Interviewer: The target is an IS200-like transposase from Pseudomonadota, possibly a single domain of it: MARLPRIVIPGHPHHITQRGNRRSRVFFDEGDYVLYVDLLSEAALKFGTEIWSYCLMPNHVHLIAVPSDKNGLRETFADAAILAISMHT

The starting antibody Fv, numbered sequentially along its heavy (H:) and light (L:) chains, is: VH: QVQLVESGGGLVQPGRSLRLSCAASGFTFESSIMHWVRQVPGKGLEWVSGIINGRGRTVYADFVKGRFTIARDNAKNSLFLQMNSLRAEDTALYYCAKASFDVSTMRLYMDVWGQGTTVTVSS VL: AIQMTQSPSSLSASVGDRVTITCRTSQTIDSFLNWYQQKPGKAPKLLIYDASTLQSGVPSRFSGSGYGTDFTLTISSLQPEDFATYFCQQYNIRRLAFGQGTKVEIK

Backbone model:
């Protein structure tokens, strides 16, 4: 699940975290990271969000994201790429 | 050294089936990202299919429409493409390719290719 | 699928020339763009990924640039071994496409 900032300022960078339930491992191989990046890139394009940086770890991710409107982060991360990866394990 | 060797190509009639194989060596195959790419004269390179993680998740180009199935056999270090309902436009040189992921850029590329195996679909 | 158009389709050049090849996409692909070289009878060889990152072992005369929809491969001083066909590739794991190729021939 994604942990989003309480206050969203369009056009400004925000720190996003997503982690597995009970800190469980979500990424088991290279293909899992790749699928996450692809799914997130697709959602980010759809909702006008830029991803400035990724930090991918086996059980969570840290991102810097820049939304184009107040709802952009919620909409981008509602497609829940990390949950989709977990379902493929 | 990393190597991919395709086999199983040949001449077949439209509507028939053919199974391509790709023998892999020199890397950890079972978790690798693998693709089939074909080269059709006049169109250049065309992606066909991929198997994208160690648990067998697959992706296909739209033109495949259920006719082809990609599979891997980790015990044999082999990738397969089952091609059914073959058409004249499937005539091509078929490459097996291995992708790598660079975590510093978060980007994919196909860094190892086989020599290809030729499929000809003709009456 | 994303349409990728390379320009020119072919060109003739002399050893030492600066060669520029462009790749244009039908929609933005960020920097998910790779360049490959293919010589007759051989498989493609990776040159550049992430639009501008040079693959290990590729000579520094090759460079890439671009973002979004417009990308460029440049050979700063063409060498005899550089006469080949060059392909751009958009690569997200679930979707990928190649350009039609640009053939570089000796003048």
């Amino acid at each position: 699940m994604a942990r989003l900032p309480r206050i969203v300022i369009p056009g400004h960078p925000h720190h996003i975290t997503q982690r597995g339930n009970r800190r469980s491992r979500v990424f088991f191989d290279e293909g899992d990271y790749v699928l996450y990046v692809d799914l997130l890139s697709e959602a980010a394009l759809k909702f006008g969000t830029e991803i400035w940086s990724y930090c991918l770890m086996p059980n969570h991710v840290h991102l810097i994201a820049v939304p184009s409107d107040k709802n952009g982060l919620r909409e981008t991360f509602a497609d829940a790429a990390i949950l989709a990866i977990s379902m493929h394990t | 050294q990393v190597q991919l060797v395709e086999s199983g190509g040949g001449l077949v009639q439209p509507g028939r089936s053919l199974r391509l194989s790709c023998a892999a060596s020199g890397f950890t195959f079972e978790s690798s990202i693998m693709h089939w790419v074909r080269q059709v004269p006049g169109k250049g390179l065309e992606w066909v299919s991929g198997i994208i993680n160690g648990r067998g998740r697959t992706v296909y180009a739209d033109f495949v429409k259920g006719r082809f199935t990609i599979a891997r056999d980790n015990a044999k270090n082999s990738l397969f493409l089952q091609m059914n309902s073959l058409r004249a436009e499937d005539t091509a040189l078929y490459y097996c390719a291995k992708a790598s992921f660079d975590v510093s850029t978060m980007r994919l590329y196909m860094d190892v290719w086989g020599q290809g195996t030729t499929v000809t679909v003709s009456s | 699928a994303i349409q990728m158009t390379q320009s020119p389709s072919s060109l003739s050049a002399s050893v030492g020339d600066r060669v520029t090849i462009t790749c244009r996409t039908s929609q933005t692909i960020d920097s998910f763009l790779n360049w490959y070289q293919q010589k007759p009878g051989k498989a493609p060889k990776l040159l550049i990924y992430d639009a501008s990152t040079l693959q290990s072992g590729v000579p520094s005369r090759f460079s890439g640039s671009g973002y979004g929809t417009d990308f460029t491969l440049t050979i700063s001083s063409l060498q005899p071994e550089d006469f080949a066909t060059y392909f751009c590739q958009q690569y997200n794991i679930r979707r990928l496409a190649f350009g039609q190729g640009t053939k570089v021939e000796i003048k």

Designer: Every structure and outcome here comes from a computer prediction, with no laboratory measurement behind it.

Interviewer: The first round is H:N53M+H:L108F. What happens?

Designer: It gives a large predicted loss. H:N53, in CDR-H2, lies against the target's G31, and H:L108, in CDR-H3, against its V34 (target residues go unprefixed). Both replacements add bulk and may crowd that helix, but the model cannot place the variant reliably, so the cause is uncertain. The starting design remains the current lead.

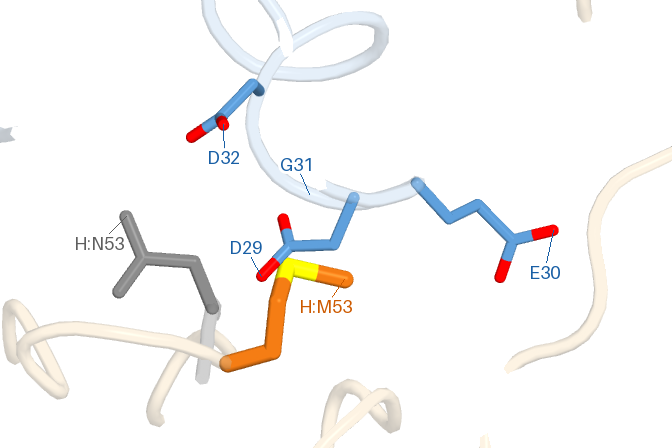
H:N53M is laid onto the earlier design's pose near D29, E30, G31 and D32, with the old side chain gray, the new one orange and target residues blue. Dashes in these pictures mark polar contacts in a single prediction; the discussion ignores those that don't recur across predictions.

Interviewer: What about L:N92F, in CDR-L3?

Designer: That is expected to enhance affinity, and it becomes the current lead. The asparagine touches D38, while the phenylalanine reaches both D38 and S41, probably covering more of the helix with its broad ring. Nearby, L:R94 gains a backbone hydrogen bond to D38, and L:R95 settles against E42.

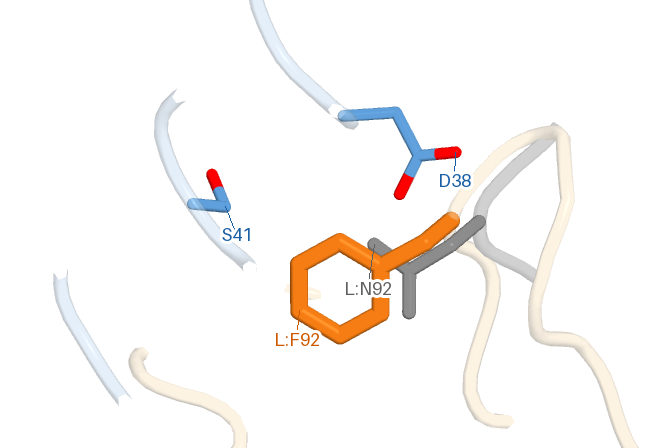
L:N92F is shown with the target's D38 and S41.

Interviewer: And H:M106V+L:L96R?

Designer: The pair is predicted to bind better and is carried forward. In CDR-H3, the methionine touches Y54 and L56, whereas valine fits against V37 and Y54. In CDR-L3, the leucine has no lasting contact, but arginine forms a salt bridge with D38. H:I52 also picks up V34 and L35, and H:V103 picks up Y33, though L:F32 loses V37 and S41. Compact hydrophobic packing and charge pairing are both plausible contributors, and I can't separate them.

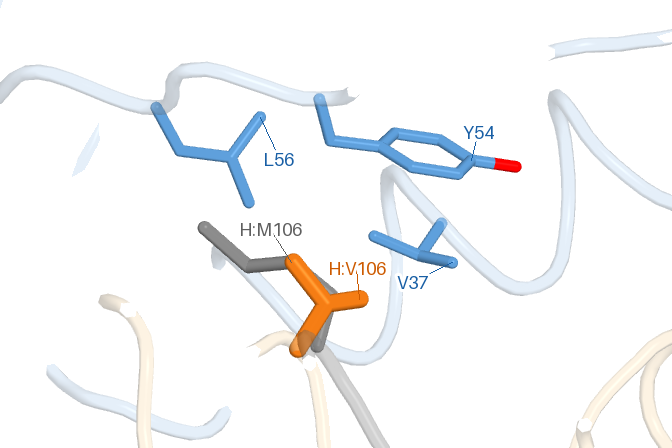
H:M106V is shown with the target's V37, Y54 and L56.

Interviewer: How does H:N53Y+L:I93Q+L:R96Y fare?

Designer: It is less likely to bind, by the model, so the current lead stays. H:N53 touches G31 and hydrogen-bonds to D32; tyrosine instead reaches V34, L35 and D38, while H:I52 loses V34 and L35. Glutamine at L:93 only grazes the target, where isoleucine sits against S41 and E42. Tyrosine at L:96 gives up the D38 salt bridge. The new contacts seem not to repay those lost.

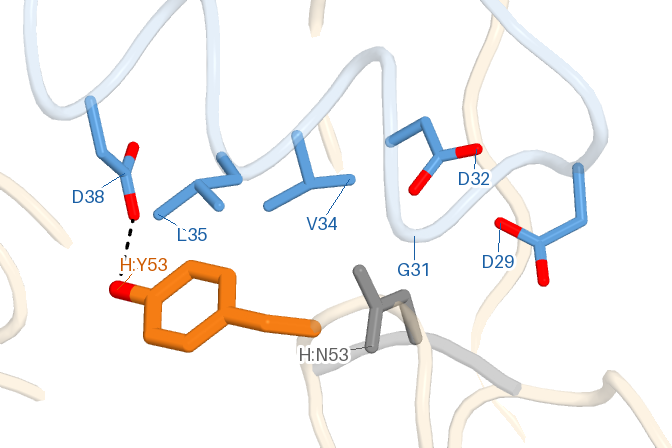
H:N53Y is shown with the target's D29, G31, D32, V34, L35 and D38.

Interviewer: What comes of H:S31E+H:V103P+L:D30N?

Designer: A predicted loss, and all three are dropped. H:V103, in CDR-H3, rests on Y33 and L56, and proline holds neither. H:S31, in CDR-H1, brushes D29, while glutamate makes no stable contact, perhaps because like charges repel. L:30, in CDR-L1, skims I51 either way. The lost hydrophobic packing is a reasonable suspect, though it isn't isolated.

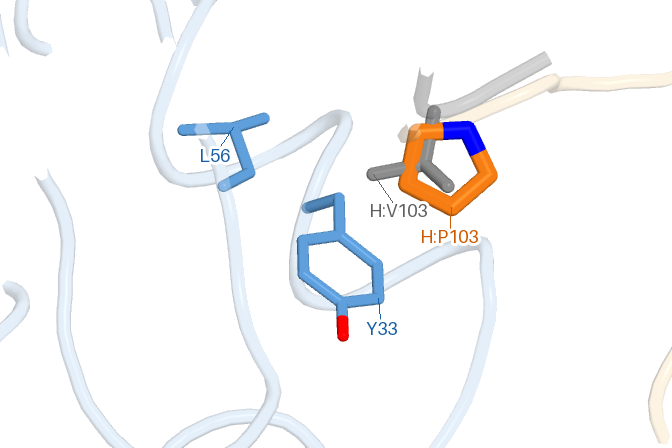
H:V103P is shown with the target's Y33 and L56.

Interviewer: And H:V103L on its own?

Designer: This is expected to reduce affinity, so valine stays. Leucine touches the same Y33 and L56, and the only loss is elsewhere, between H:I52 and V34. The contacts explain little, but the longer side chain may nudge the heavy chain out of its fit.

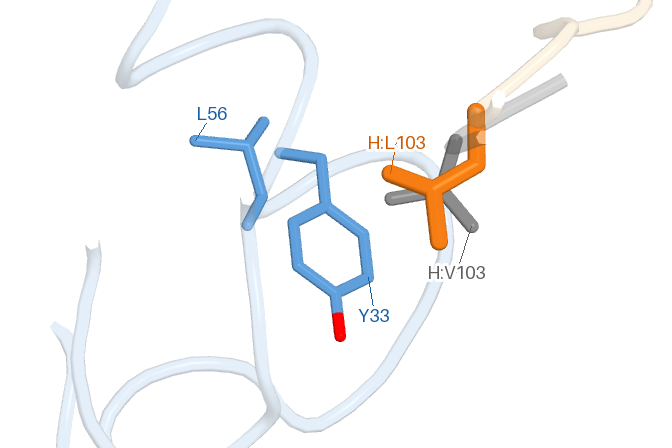
H:V103L is shown with the target's Y33 and L56.

Interviewer: The next round is H:R55K+H:R107H+L:D30G.

Designer: That brings a predicted gain and becomes the current lead. Lysine at H:55, in CDR-H2, keeps arginine's salt bridge with D32 and adds contact with H88 and T89. H:107, in CDR-H3, has no persistent contact before or after. Glycine at L:30 gives up the faint touch on I51, and L:F32 regains V37. Removing an aspartate might help against so acidic a surface, but no single replacement can take the credit.

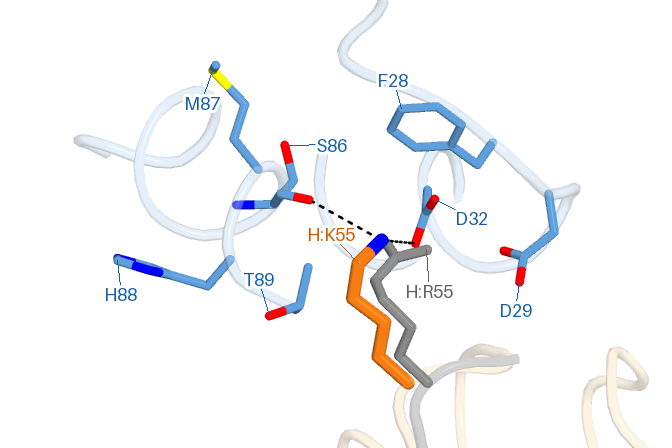
H:R55K is shown with the target's F28, D29, D32, S86, M87, H88 and T89.

Interviewer: What does L:F92V do?

Designer: The variant is predicted to bind much worse and is discarded. In the current lead, the ring spreads over V34, V37 and D38. Valine makes only a backbone hydrogen bond to S41, and L:F32 loses V37 as well. Being hydrophobic is apparently not enough here; the ring's size and shape seem to matter.

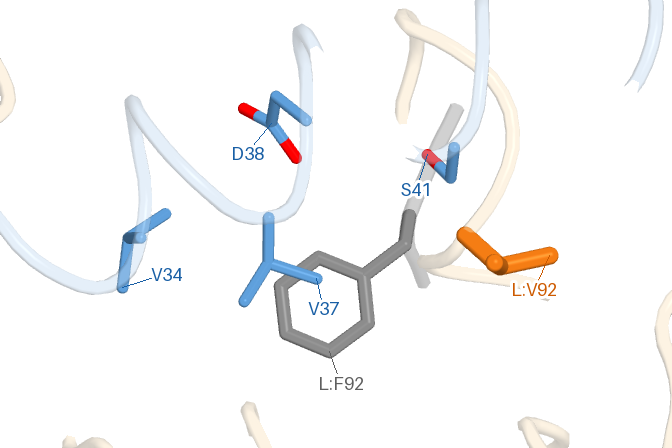
L:F92V is shown with the target's V34, V37, D38 and S41.

Interviewer: And H:V106G?

Designer: The predicted loss is large, so valine is kept. Glycine makes a backbone hydrogen bond to Y54 but has no side chain to cover V37 and Y54, and L:F32 again loses V37. I infer that this hydrophobic patch needs filling. Glycine may also loosen CDR-H3.

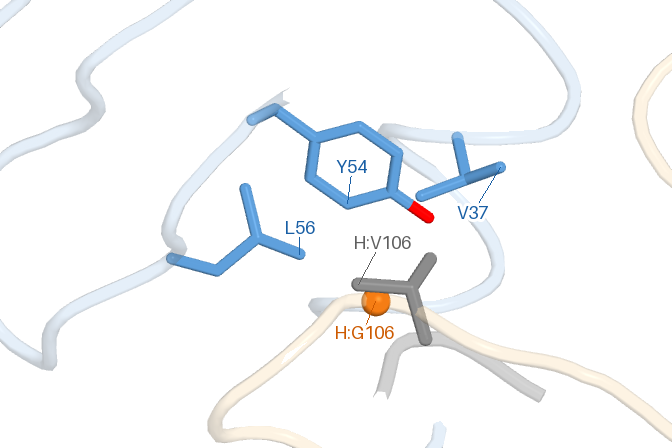
H:V106G is shown with the target's V37, Y54 and L56.

Interviewer: What about L:R95Q, in CDR-L3?

Designer: By the model it is more likely to bind, and it becomes the current lead. The arginine pairs with E42 in the starting design, but by now it has no regular partner, and neither does glutamine. The changes lie elsewhere: H:S31 gains D29, H:I33 gains V34 and H:K55 gains M87, while L:I93 loses L45. Any benefit looks indirect, and the contacts don't reveal its cause.

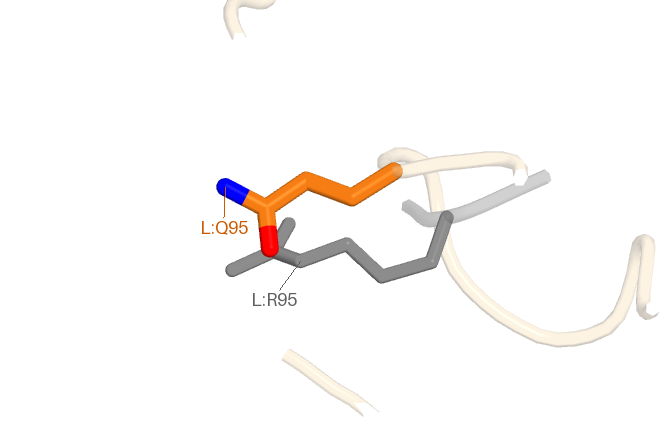
L:R95Q is shown, with no target residue close enough to be drawn.

Interviewer: How does L:F92D compare?

Designer: It is expected to reduce affinity, so phenylalanine stays. The ring now lies against S41, with a backbone hydrogen bond to it. Aspartate keeps that bond and adds another hydrogen bond to S41, but loses the packing, and L:R94 loses its backbone bond to E42. A negative charge near D38 and E42 is probably unwelcome, too.

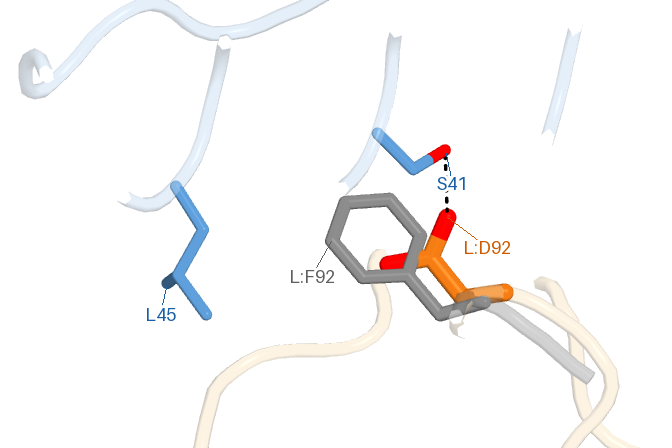
L:F92D is shown with the target's S41 and L45.

Interviewer: And the reversion H:K55R?

Designer: Predicted binding is about the same, and the current lead keeps lysine. At this stage lysine touches M87 and hydrogen-bonds to its backbone; arginine instead forms a salt bridge with D32 and touches T89. The arrangements seem interchangeable, which cautions against crediting lysine for the earlier gain.

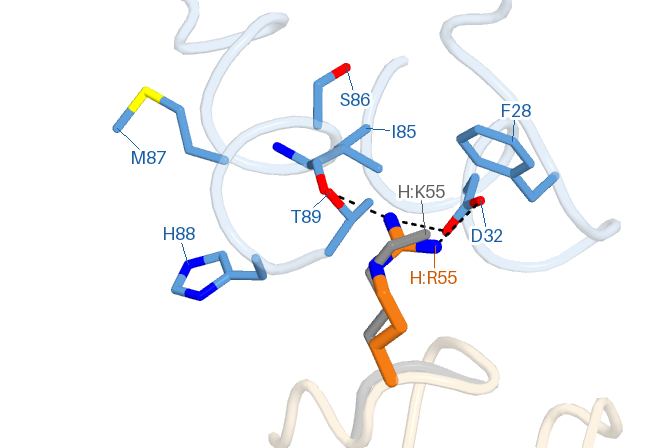
H:K55R is shown with the target's F28, D32, I85, S86, M87, H88 and T89.

Interviewer: What about H:K55Y?

Designer: The prediction is essentially unchanged, so lysine remains. Tyrosine trades the M87 contacts for a place against H88. This position apparently needs no positive charge, and several long side chains can find a partner near the end of the target chain.

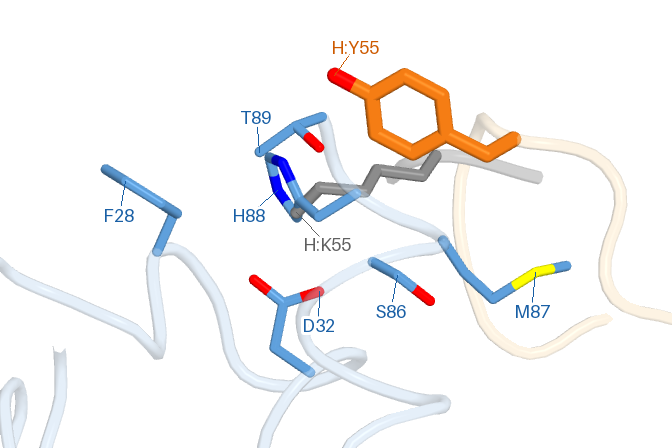
H:K55Y is shown with the target's F28, D32, S86, M87, H88 and T89.

Interviewer: What happens with H:V106R+L:I93R?

Designer: The pair is far less likely to bind, by the model, and is set aside. Arginine at L:93 keeps isoleucine's contact with E42, adding a salt bridge to it and a backbone hydrogen bond to D38. Arginine at H:106 keeps Y54 but loses V37, and both H:I33 and H:I52 come off V34. A long, charged side chain may suit the hydrophobic patch poorly, though either replacement could be responsible.

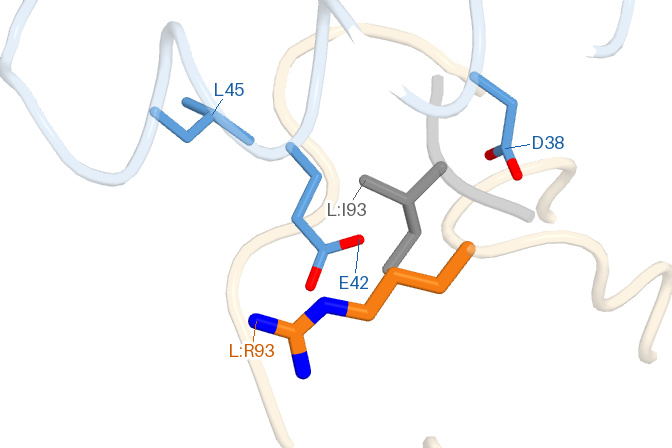
L:I93R is shown with the target's D38, E42 and L45.

Interviewer: And H:G54A+H:F101I?

Designer: That is expected to reduce affinity sharply, and neither is kept. Alanine, in CDR-H2, preserves glycine's backbone hydrogen bond to D29. In CDR-H3, H:F101 spans E30, Y33 and V34, but isoleucine misses Y33. H:V106 gains Y33 and L56, while H:V103 loses L56. The missing aromatic contact may matter, or the CDR-H2 loop may need glycine's flexibility.

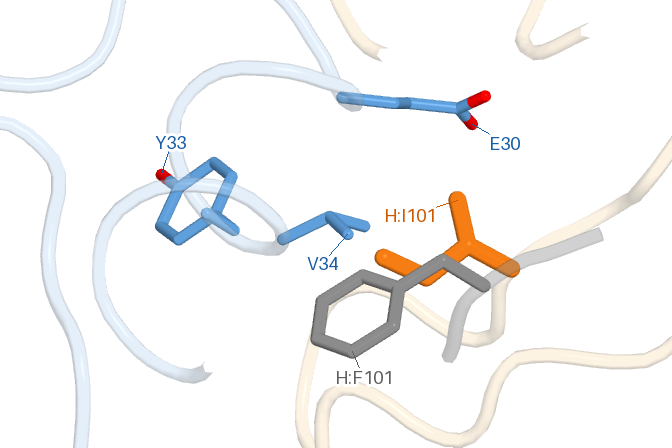
H:F101I is shown with the target's E30, Y33 and V34.

Interviewer: How about H:F101T+L:F32H?

Designer: The result is a large predicted loss, leaving the current lead in place. Threonine also keeps E30 and V34 while missing Y33. In CDR-L1, L:F32 touches V37 and Y54; histidine stays on Y54 and hydrogen-bonds to it, but loses V37. New backbone hydrogen bonds from CDR-H3 to Y54 and L56 apparently don't compensate. Both replacements of H:F101 point to the value of its ring, although neither comes alone.

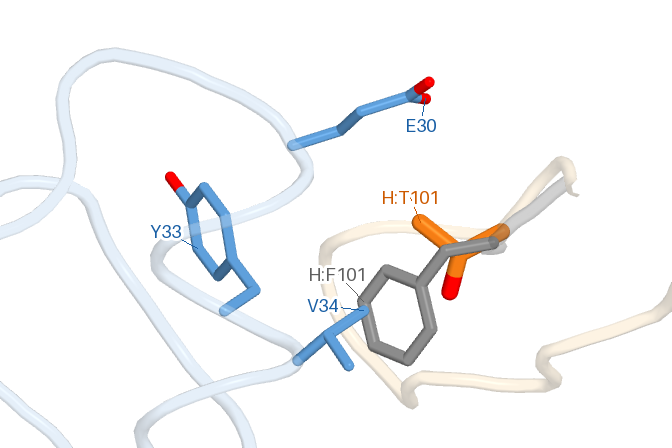
H:F101T is shown with the target's E30, Y33 and V34.

Interviewer: And L:Y91F+L:I93V+L:R96K?

Designer: There is no clear predicted change, so the current lead stands. These conservative CDR-L3 replacements preserve the contacts: L:91 still grazes D38, valine still touches E42, and lysine still forms the salt bridge with D38. That suggests the charge at L:96 matters more than which residue supplies it.

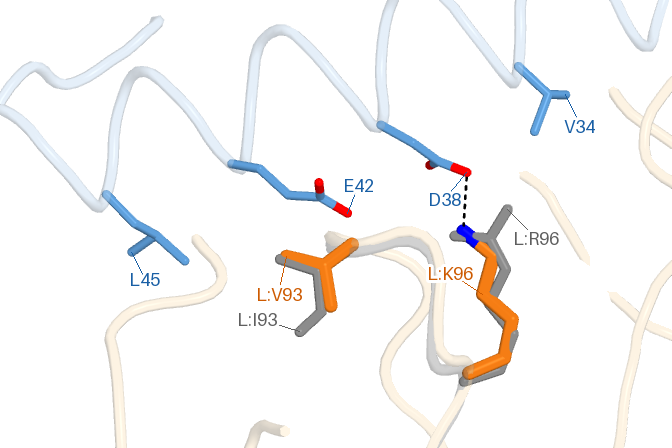
L:I93V and L:R96K are shown with the target's V34, D38, E42 and L45.

Interviewer: Which design is best overall?

Designer: The one carrying H:R55K+H:M106V+H:R107H+L:D30G+L:N92F+L:R95Q+L:L96R. It is predicted to bind far better than the start, and the model is confident of its interface. Its sequence is: VH: QVQLVESGGGLVQPGRSLRLSCAASGFTFESSIMHWVRQVPGKGLEWVSGIINGKGRTVYADFVKGRFTIARDNAKNSLFLQMNSLRAEDTALYYCAKASFDVSTVHLYMDVWGQGTTVTVSS VL: AIQMTQSPSSLSASVGDRVTITCRTSQTIGSFLNWYQQKPGKAPKLLIYDASTLQSGVPSRFSGSGYGTDFTLTISSLQPEDFATYFCQQYFIRQRAFGQGTKVEIK

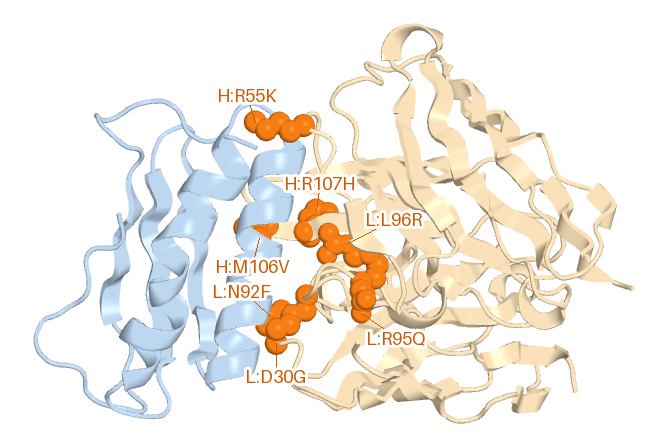
The whole final complex is shown with the target pale blue, the binder pale orange and side chains that differ from the start as orange spheres.

Interviewer: So what does this target want from a binder?

Designer: The predictions favor close hydrophobic packing along the helix from E30 to L45 and the strand bearing Y54 and L56. That means valine at H:103 for Y33 and L56, valine at H:106 for V37 and Y54, and phenylalanine at L:92 against the helix. Phenylalanines at H:101 and L:32 also look valuable, though that evidence comes from combined replacements. H:I33, H:I52 and H:L108 cover V34.

For the acidic residues, the predictions favor arginine or lysine at L:96 opposite D38, with L:R94 pairing with E42, and H:N53 and H:G54 hydrogen-bonding to D32 and D29. H:55 accepts lysine, arginine or tyrosine, and L:95 does better with glutamine than arginine.

They argue against valine or aspartate at L:92, glycine at H:106, leucine at H:103 and, less certainly, bulk at H:53. Above all, avoid trading away snug packing for an extra hydrogen bond or salt bridge, an exchange that repeatedly accompanies weaker predicted binding here.